The target is NapD, a chaperone from Gammaproteobacteria that assists the maturation of periplasmic nitrate reductase. Its binding site is built mainly from β-strands, which offer a largely hydrophobic face bordered by charged side chains, and an edge where backbone hydrogen bonds can form. All structures and binding effects described here are computed, and none has been measured.

Target sequence: MNEYHVCGVLLMSRPEHVASVSAKIATMPGVELHANDGGRMVVTVEGAAYADCADTMNTLATLDGVASSSLVYHQIDNESQPEESQQ

Starting sequence of the 92-residue minibinder: SLKFVLLAIRATLNLIKRFLKRVGGKKLLKKAEKLEKKVNKILKNFSDKDKKDRKKAIKFAKKFDAFSEELEKNYPEVKFQASAKEIYNLYN

Modelled complex:
Amino acid sequence: MNEYHVCGVLLMSRPEHVASVSAKIATMPGVELHANDGGRMVVTVEGAAYADCADTMNTLATLDGVASSSLVYHQIDNESQPEESQQ
Amino acid sequence: SLKFVLLAIRATLNLIKRFLKRVGGKKLLKKAEKLEKKVNKILKNFSDKDKKDRKKAIKFAKKFDAFSEELEKNYPEVKFQASAKEIYNLYN
Repeated sequence: MNEYHVCGVLLMSRPEHVASVSAKIATMPGVELHANDGGRMVVTVEGAAYADCADTMNTLATLDGVASSSLVYHQIDNESQPEESQQ
Repeated sequence: SLKFVLLAIRATLNLIKRFLKRVGGKKLLKKAEKLEKKVNKILKNFSDKDKKDRKKAIKFAKKFDAFSEELEKNYPEVKFQASAKEIYNLYN
């Protein structure tokens, strides 16, 4: 199994575009809509590499009706152990 | 909207619980589960116009931010790009 990336993204969509943005999100692999408050959306993006998540986030940001997107959370699952740390 | 901040926190808690289950972080998982129950209770019939509801949401958001700091200290592979306070300022 490879690296696993999960990104939490906030989107802002104009109210008249909420339905079309939601429909597009539903067709996108690795993307899940978790909340929608009048066009303020919480979305998760998953992928095997950050580049896949970044491409998906760019697609979300350029959807018609999306005014903004912000990365607020990411989790990177690396196999490398951190260097020894001082207490 | 404080409601949006609470919804963002709830969605983030779902991701955090999945991560903690995978890595075996039992103590923090229990904290995340308690926070999830609390945010669901606050969101039930939540109104941005109700002063009591707003105070509960702000107090909860501060508690979540303290939890997120503890999580990052224990698991450096997790990063919060924005605190709940920053999300509130950005969208309010």

The binder lays its first helix, from Lys3 to Arg22, across the target's strands. Binder residues Glu77 to Ala82 pair with the target backbone from Val72 to Ile76, and the binder's fourth helix reaches target Leu10. This starting design is the initial running best.

With p.Phe4Asp, modelled binding holds about steady. In the first helix, Phe4 rests against target Leu10, Arg40, Met41 and Val42, whereas aspartate only grazes Arg40. The binder shifts: its Arg10 gains a salt bridge to target Asp37, its Leu7 meets target Arg40, and its Ala11 moves from target His34 and Val42 to Leu10, while its Thr12 leaves target Tyr73. The new contacts may offset the lost ones. The swap is not kept.

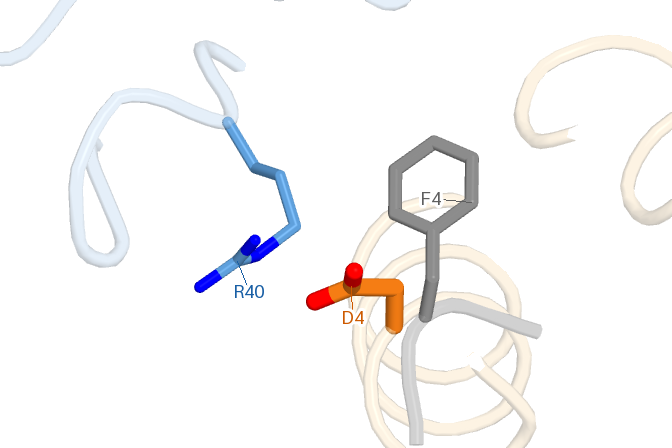
The p.Phe4Asp swap beside target Arg40, with the old binder laid onto the new pose, the old side chain gray, the new one orange and the target residue blue. Throughout, dashed lines are the polar contacts of just the one model drawn; the text counts only contacts that most of the models share.

The p.Arg22Leu swap reduces predicted affinity. Arg22, on the first helix, lies against target Asp77 and forms a salt bridge with it. Leucine cannot pair with a carboxylate, which may matter in this background, although the variant has no reliable pose to inspect.

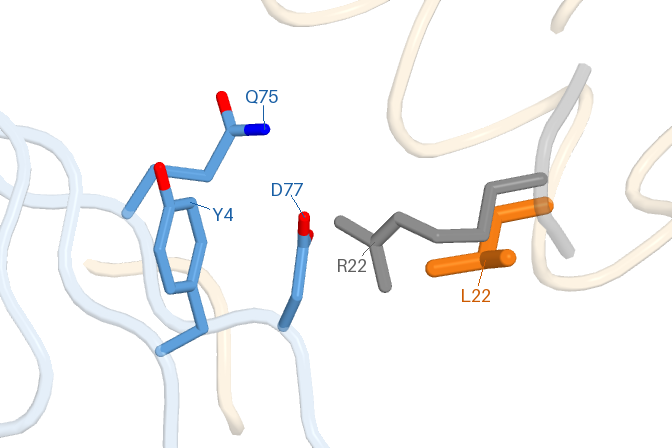
The p.Arg22Leu swap with target Tyr4, Gln75 and Asp77.

After p.Ile16Thr and p.Gln81Pro, the binder is expected to roughly match the running best in affinity. Threonine keeps only a trace of the contact between helical Ile16 and target Tyr73. In the loop following the binder's strand, proline, which has no amide hydrogen, loses the backbone hydrogen bond to target Val72 but touches Tyr73 as well as Leu71 and Val72. Binder Ala82 loses its packing against target Val72, and binder Tyr91 gains a hydrogen bond to target Ser70. These changes seem to cancel, and neither swap is retained.

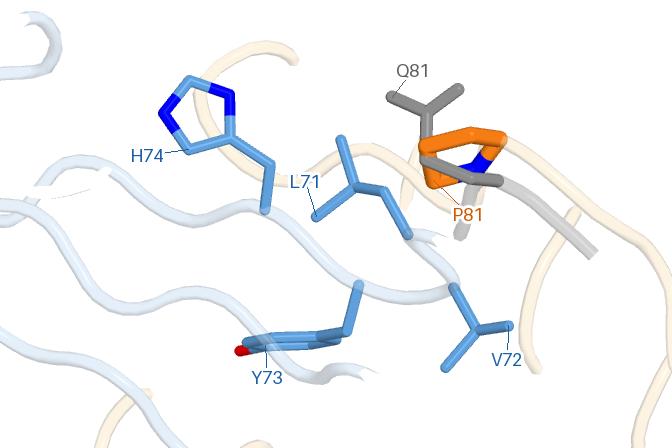
The p.Gln81Pro swap with target Leu71, Val72, Tyr73 and His74.

With p.Phe4Leu and p.Phe80Leu, modelled binding drops. The design gives up the ring that covers target Leu10 and Val42, along with the ring on the binder's strand that meets target Tyr73. Leucine may fill one or both spaces less well, but the pose is uncertain and the effects cannot be separated.

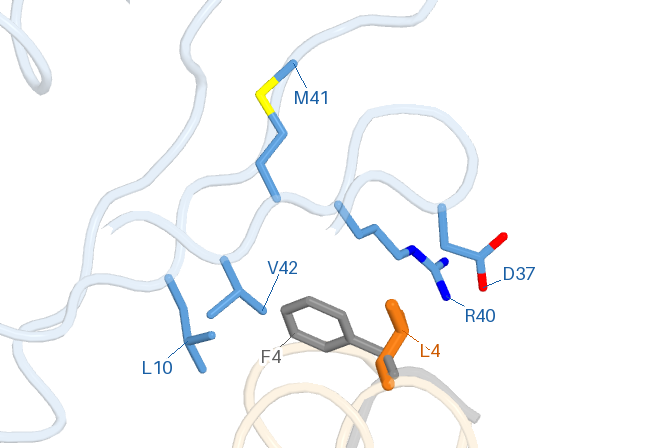
The p.Phe4Leu swap with target Leu10, Asp37, Arg40, Met41 and Val42.

Combining p.Phe4Asn with p.Leu15Gln lowers predicted affinity. Leu15 ordinarily extends from the first helix to target Val6, Thr44 and Tyr73, and this design cannot be placed with confidence. Since position 4 tolerates aspartate, a polar amide in the leucine's largely nonpolar seat is a plausible cause, though neither swap is tested alone.

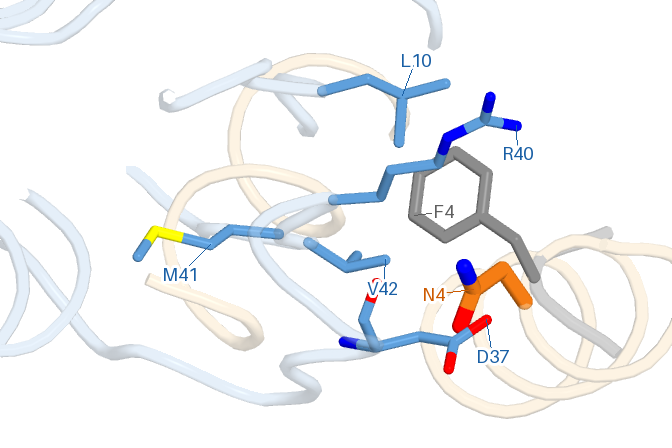
The p.Phe4Asn swap, laid onto the earlier design's pose, with target Leu10, Asp37, Arg40, Met41 and Val42.

After p.Ile87Val, computed affinity is about level with the running best. The shorter side chain in the fourth helix keeps target Leu10 but no longer reaches Val72, while binder Tyr91 gains a hydrogen bond to target Ser70. The missing carbon appears to matter little, and the running best is unchanged.

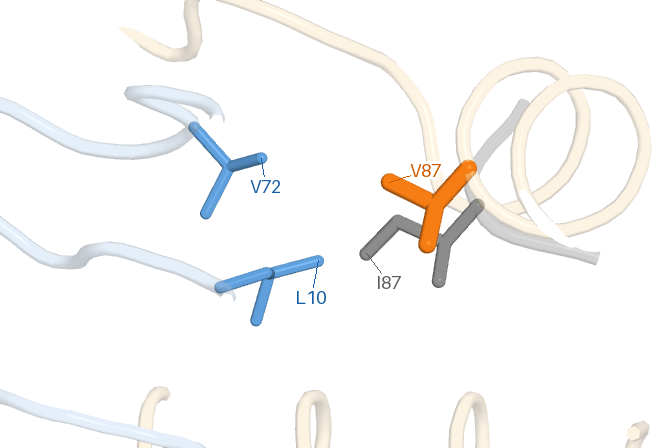
The p.Ile87Val swap with target Leu10 and Val72.

With p.Arg22Gln, binding is predicted to weaken. Glutamine is polar but uncharged, so it cannot reproduce the salt bridge to target Asp77, and no dependable pose emerges. Together with the leucine result, this suggests that the starting design benefits from a positive charge near that aspartate.

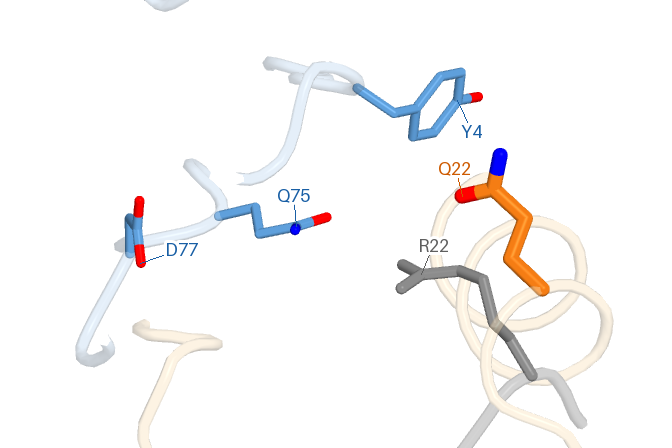
The p.Arg22Gln swap with target Tyr4, Gln75 and Asp77.

The pair p.Leu7Gln and p.Phe80Gln reduces modelled affinity. In the running best, Leu7 of the first helix lies on target Ala35 and Asp37, and Phe80 on target Tyr73. Burying amides in place of hydrocarbon is probably costly, but without a trustworthy pose or single swaps the loss cannot be assigned.

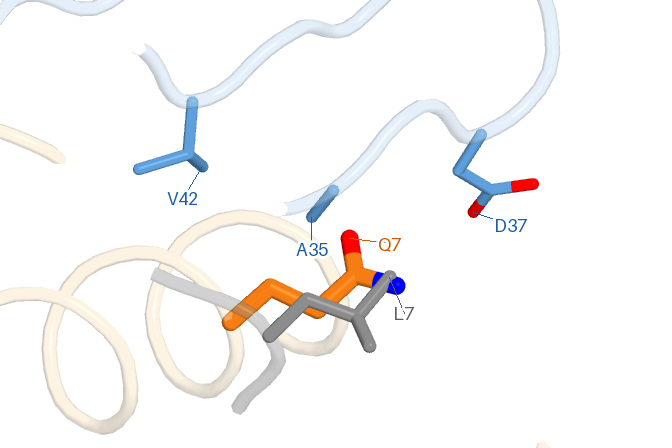
The p.Leu7Gln swap with target Ala35, Asp37 and Val42.

After p.Gln81Pro and p.Tyr91Ser, expected affinity remains close to that of the running best. Proline again trades the backbone hydrogen bond with target Val72 for contact with Tyr73. In the fourth helix, Tyr91 covers target Leu10, Met12 and Arg40, while serine merely brushes Met12 and Arg40. That large ring thus seems dispensable, but the design is not carried forward.

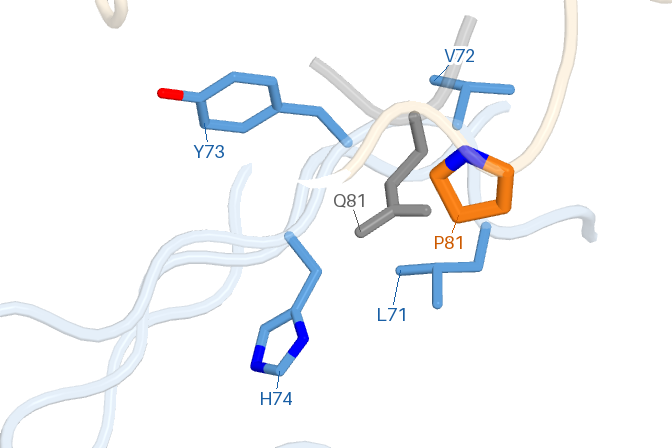
The p.Gln81Pro swap beside target Leu71 to His74.

With p.Phe19Asn, computed binding falls. Phe19, on the first helix, leans on target Gln75, and a small polar side chain probably cannot supply the same broad surface. The variant's placement is too uncertain to confirm this.

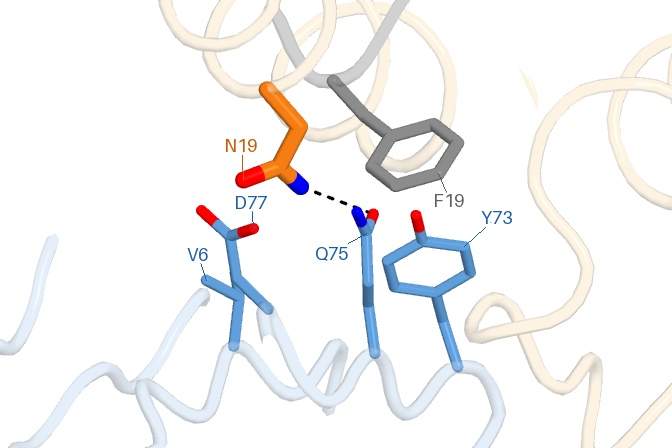
The p.Phe19Asn swap with target Val6, Tyr73, Gln75 and Asp77.

Together, p.Leu15Met and p.Ile16Trp reduce predicted affinity. Both original residues touch target Tyr73, and Leu15 also meets target Val6 and Thr44. The replacements remain hydrophobic, so shape or crowding may be the difficulty, though there is no reliable pose to show it.

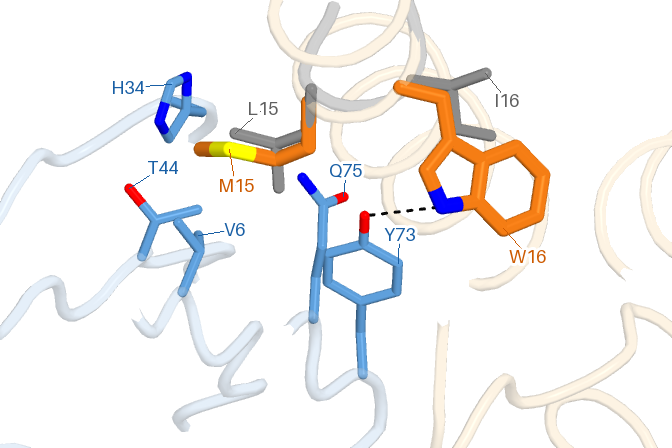
The p.Leu15Met and p.Ile16Trp swaps with target Val6, His34, Thr44, Tyr73 and Gln75.

After p.Gln81Tyr and p.Tyr91Ser, the binder shows a large predicted gain in affinity over the running best. Tyr81 preserves the backbone hydrogen bond to target Val72 and extends its packing from Leu71 and Val72 to Tyr73 and His74. Ser91 makes a hydrogen bond involving backbone with target Arg40, while binder Phe4 gains target Met12 and binder Leu90 gains target Ser70. The earlier Pro81 and Ser91 design differs only at position 81, which points to tyrosine, probably because it covers the strand while keeping the backbone pairing. This design becomes the running best, and both swaps are carried forward.

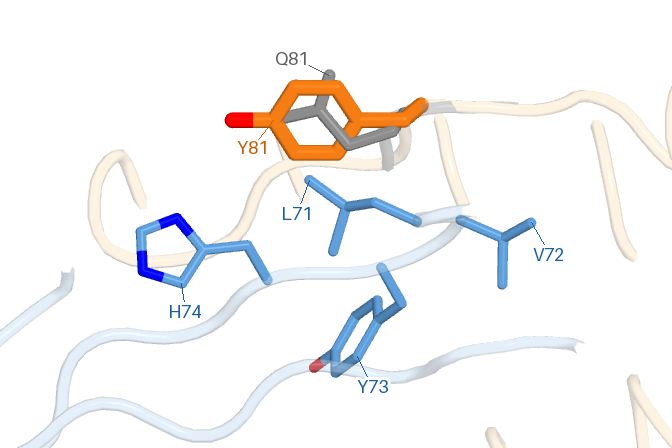
The p.Gln81Tyr swap with target Leu71 to His74, the old binder laid onto the new pose.

With p.Lys26Arg and p.Phe80Leu, modelled binding drops sharply. Position 26, in the second helix, has no lasting target contact with either side chain. Leu80 still touches target Tyr73, and binder Val78 gains target Gln75, so the contacts do not explain the loss. The missing ring is a reasonable suspect, but its effect is not isolated.

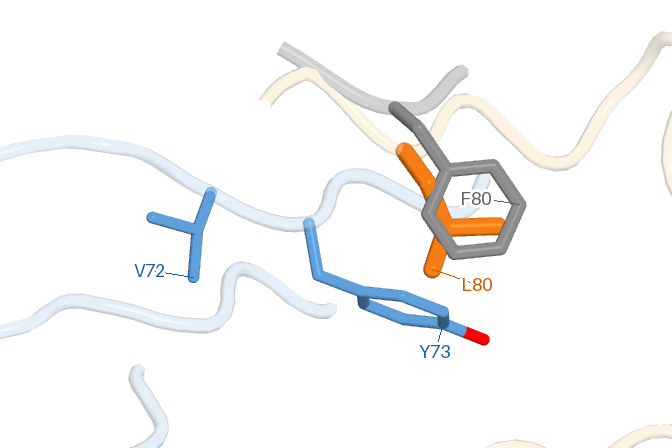
The p.Phe80Leu swap with target Val72 and Tyr73.

The combination of p.Leu7Met and p.Phe80Ile greatly reduces computed affinity. Met7 keeps target Asp37 but loses Ala35, while Ile80 stays against target Tyr73. An aliphatic residue may again be a poor substitute for Phe80, although the change at position 7 could contribute.

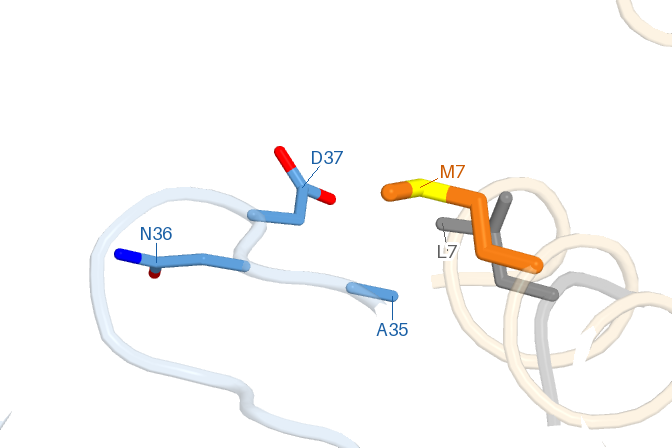
The p.Leu7Met swap with target Ala35, Asn36 and Asp37.

After p.Leu7Phe and p.Ile16Gln, the binder is expected to lose affinity relative to the running best. Phe7 keeps target Ala35 but loses Asp37, Gln16 remains on target Tyr73, and binder Leu90 gains target Leu10. Either extra bulk at position 7 or polarity at position 16 could be responsible.

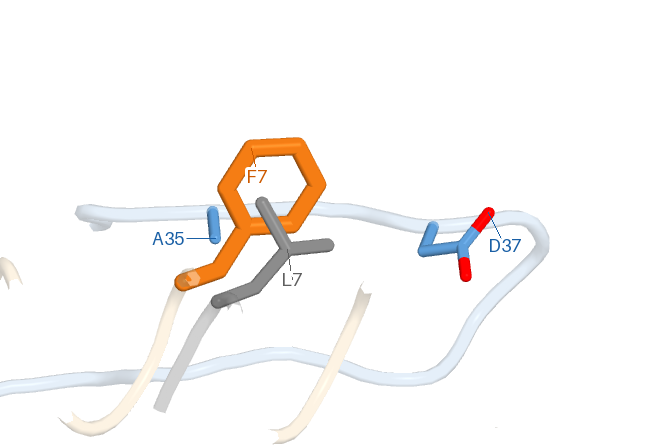
The p.Leu7Phe swap with target Ala35 and Asp37.

With p.Tyr81Val, predicted binding declines. Valine retains the backbone hydrogen bond to target Val72 and the packing from Leu71 to Tyr73, but falls short of His74. A backbone hydrogen bond gained between binder Ala82 and target Val72 does not make up the difference. This single swap supports the inference that tyrosine's reach matters.

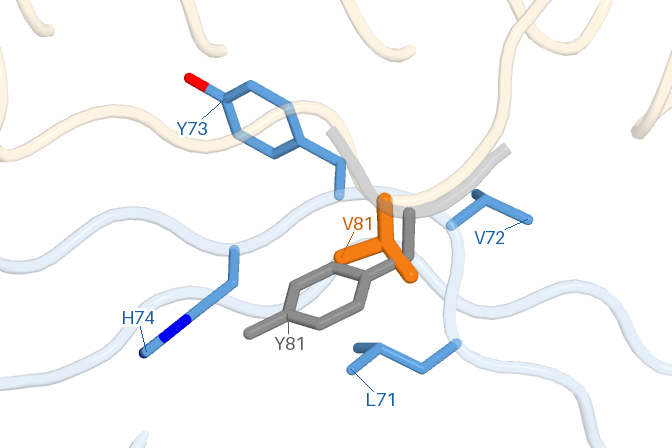
The p.Tyr81Val swap with target Leu71, Val72, Tyr73 and His74.

The p.Thr12Ile swap enhances modelled affinity. Both side chains meet target Tyr73 from the first helix, but isoleucine replaces a hydroxyl with a larger hydrocarbon group, which probably suits the aromatic ring better. Elsewhere, binder Leu90 gains target Leu10, and binder Glu77 loses its packing against target Ile76. Ile12 joins the running best.

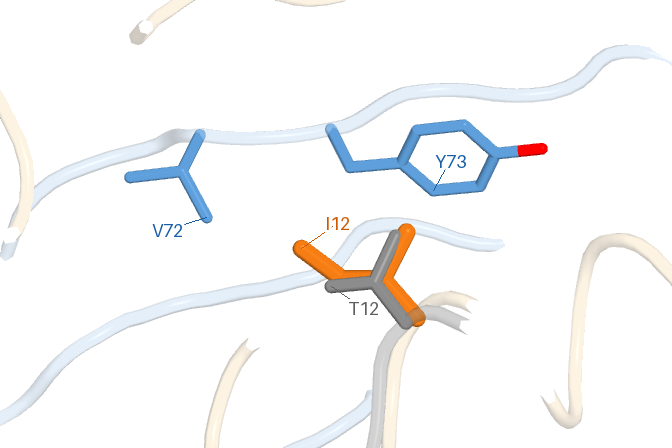
The p.Thr12Ile swap with target Val72 and Tyr73.

After p.Asn14Met and p.Arg22His, the binder shows a computed gain over the running best. In the first helix, Asn14 has no persistent target partner, whereas methionine reaches target His34. His22 gives up the salt bridge to target Asp77 and only skims Tyr4, Asp77 and Pro82. Binder Arg18 now pairs with that aspartate, and binder Leu15 gains a backbone hydrogen bond to target Gln75. The handover to Arg18 may explain why Arg22 can be spared here, but neither swap can be credited alone. Both are kept.

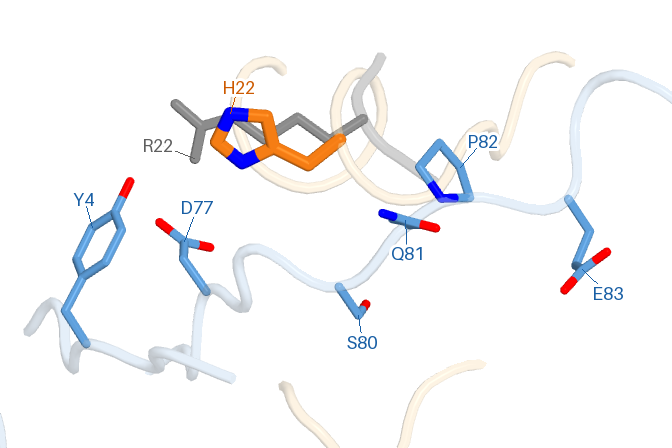
The p.Arg22His swap with target residues including Tyr4, Asp77 and Pro82.

The best design overall carries p.Thr12Ile, p.Asn14Met, p.Arg22His, p.Gln81Tyr and p.Tyr91Ser. It is predicted to bind far better than the start, with a confidently modelled interface.

Final sequence: SLKFVLLAIRAILMLIKRFLKHVGGKKLLKKAEKLEKKVNKILKNFSDKDKKDRKKAIKFAKKFDAFSEELEKNYPEVKFYASAKEIYNLSN

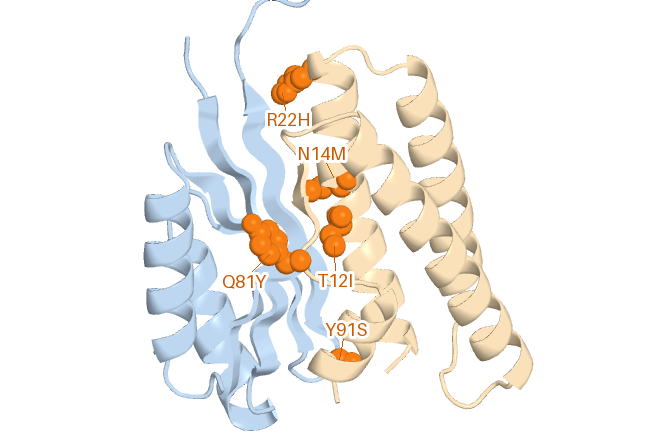
The whole final complex, with the target pale blue, the binder pale orange and the side chains that differ from the start as orange spheres.

The predictions favor a binder that pairs with the target's strand edge through the backbone of binder positions 77, 79 and 81, and surrounds target Tyr73 with hydrophobic side chains from Ile12, Leu15, Ile16, Val78 and Phe80. The clearest preferences in the binder are tyrosine at 81, long enough to reach target His74, isoleucine over threonine at 12, and phenylalanine over asparagine at 19. They also favor a positive partner for target Asp77, supplied by binder Arg22 or by Arg18, which pairs with target Glu46 as well. In the best design, binder Phe4, Leu7, Ala11 and Met14 cover the neighboring target surface around Leu10, His34, Ala35 and Val42.

Binder positions 87 and 91 appear to accept smaller residues, and position 4 accepts aspartate with a shift in pose. The predictions argue against leaving target Asp77 without a countercharge, and against replacing binder Phe80, Leu7 or Leu15. Every design altered at one of those three positions fares worse, although each also carries a second swap.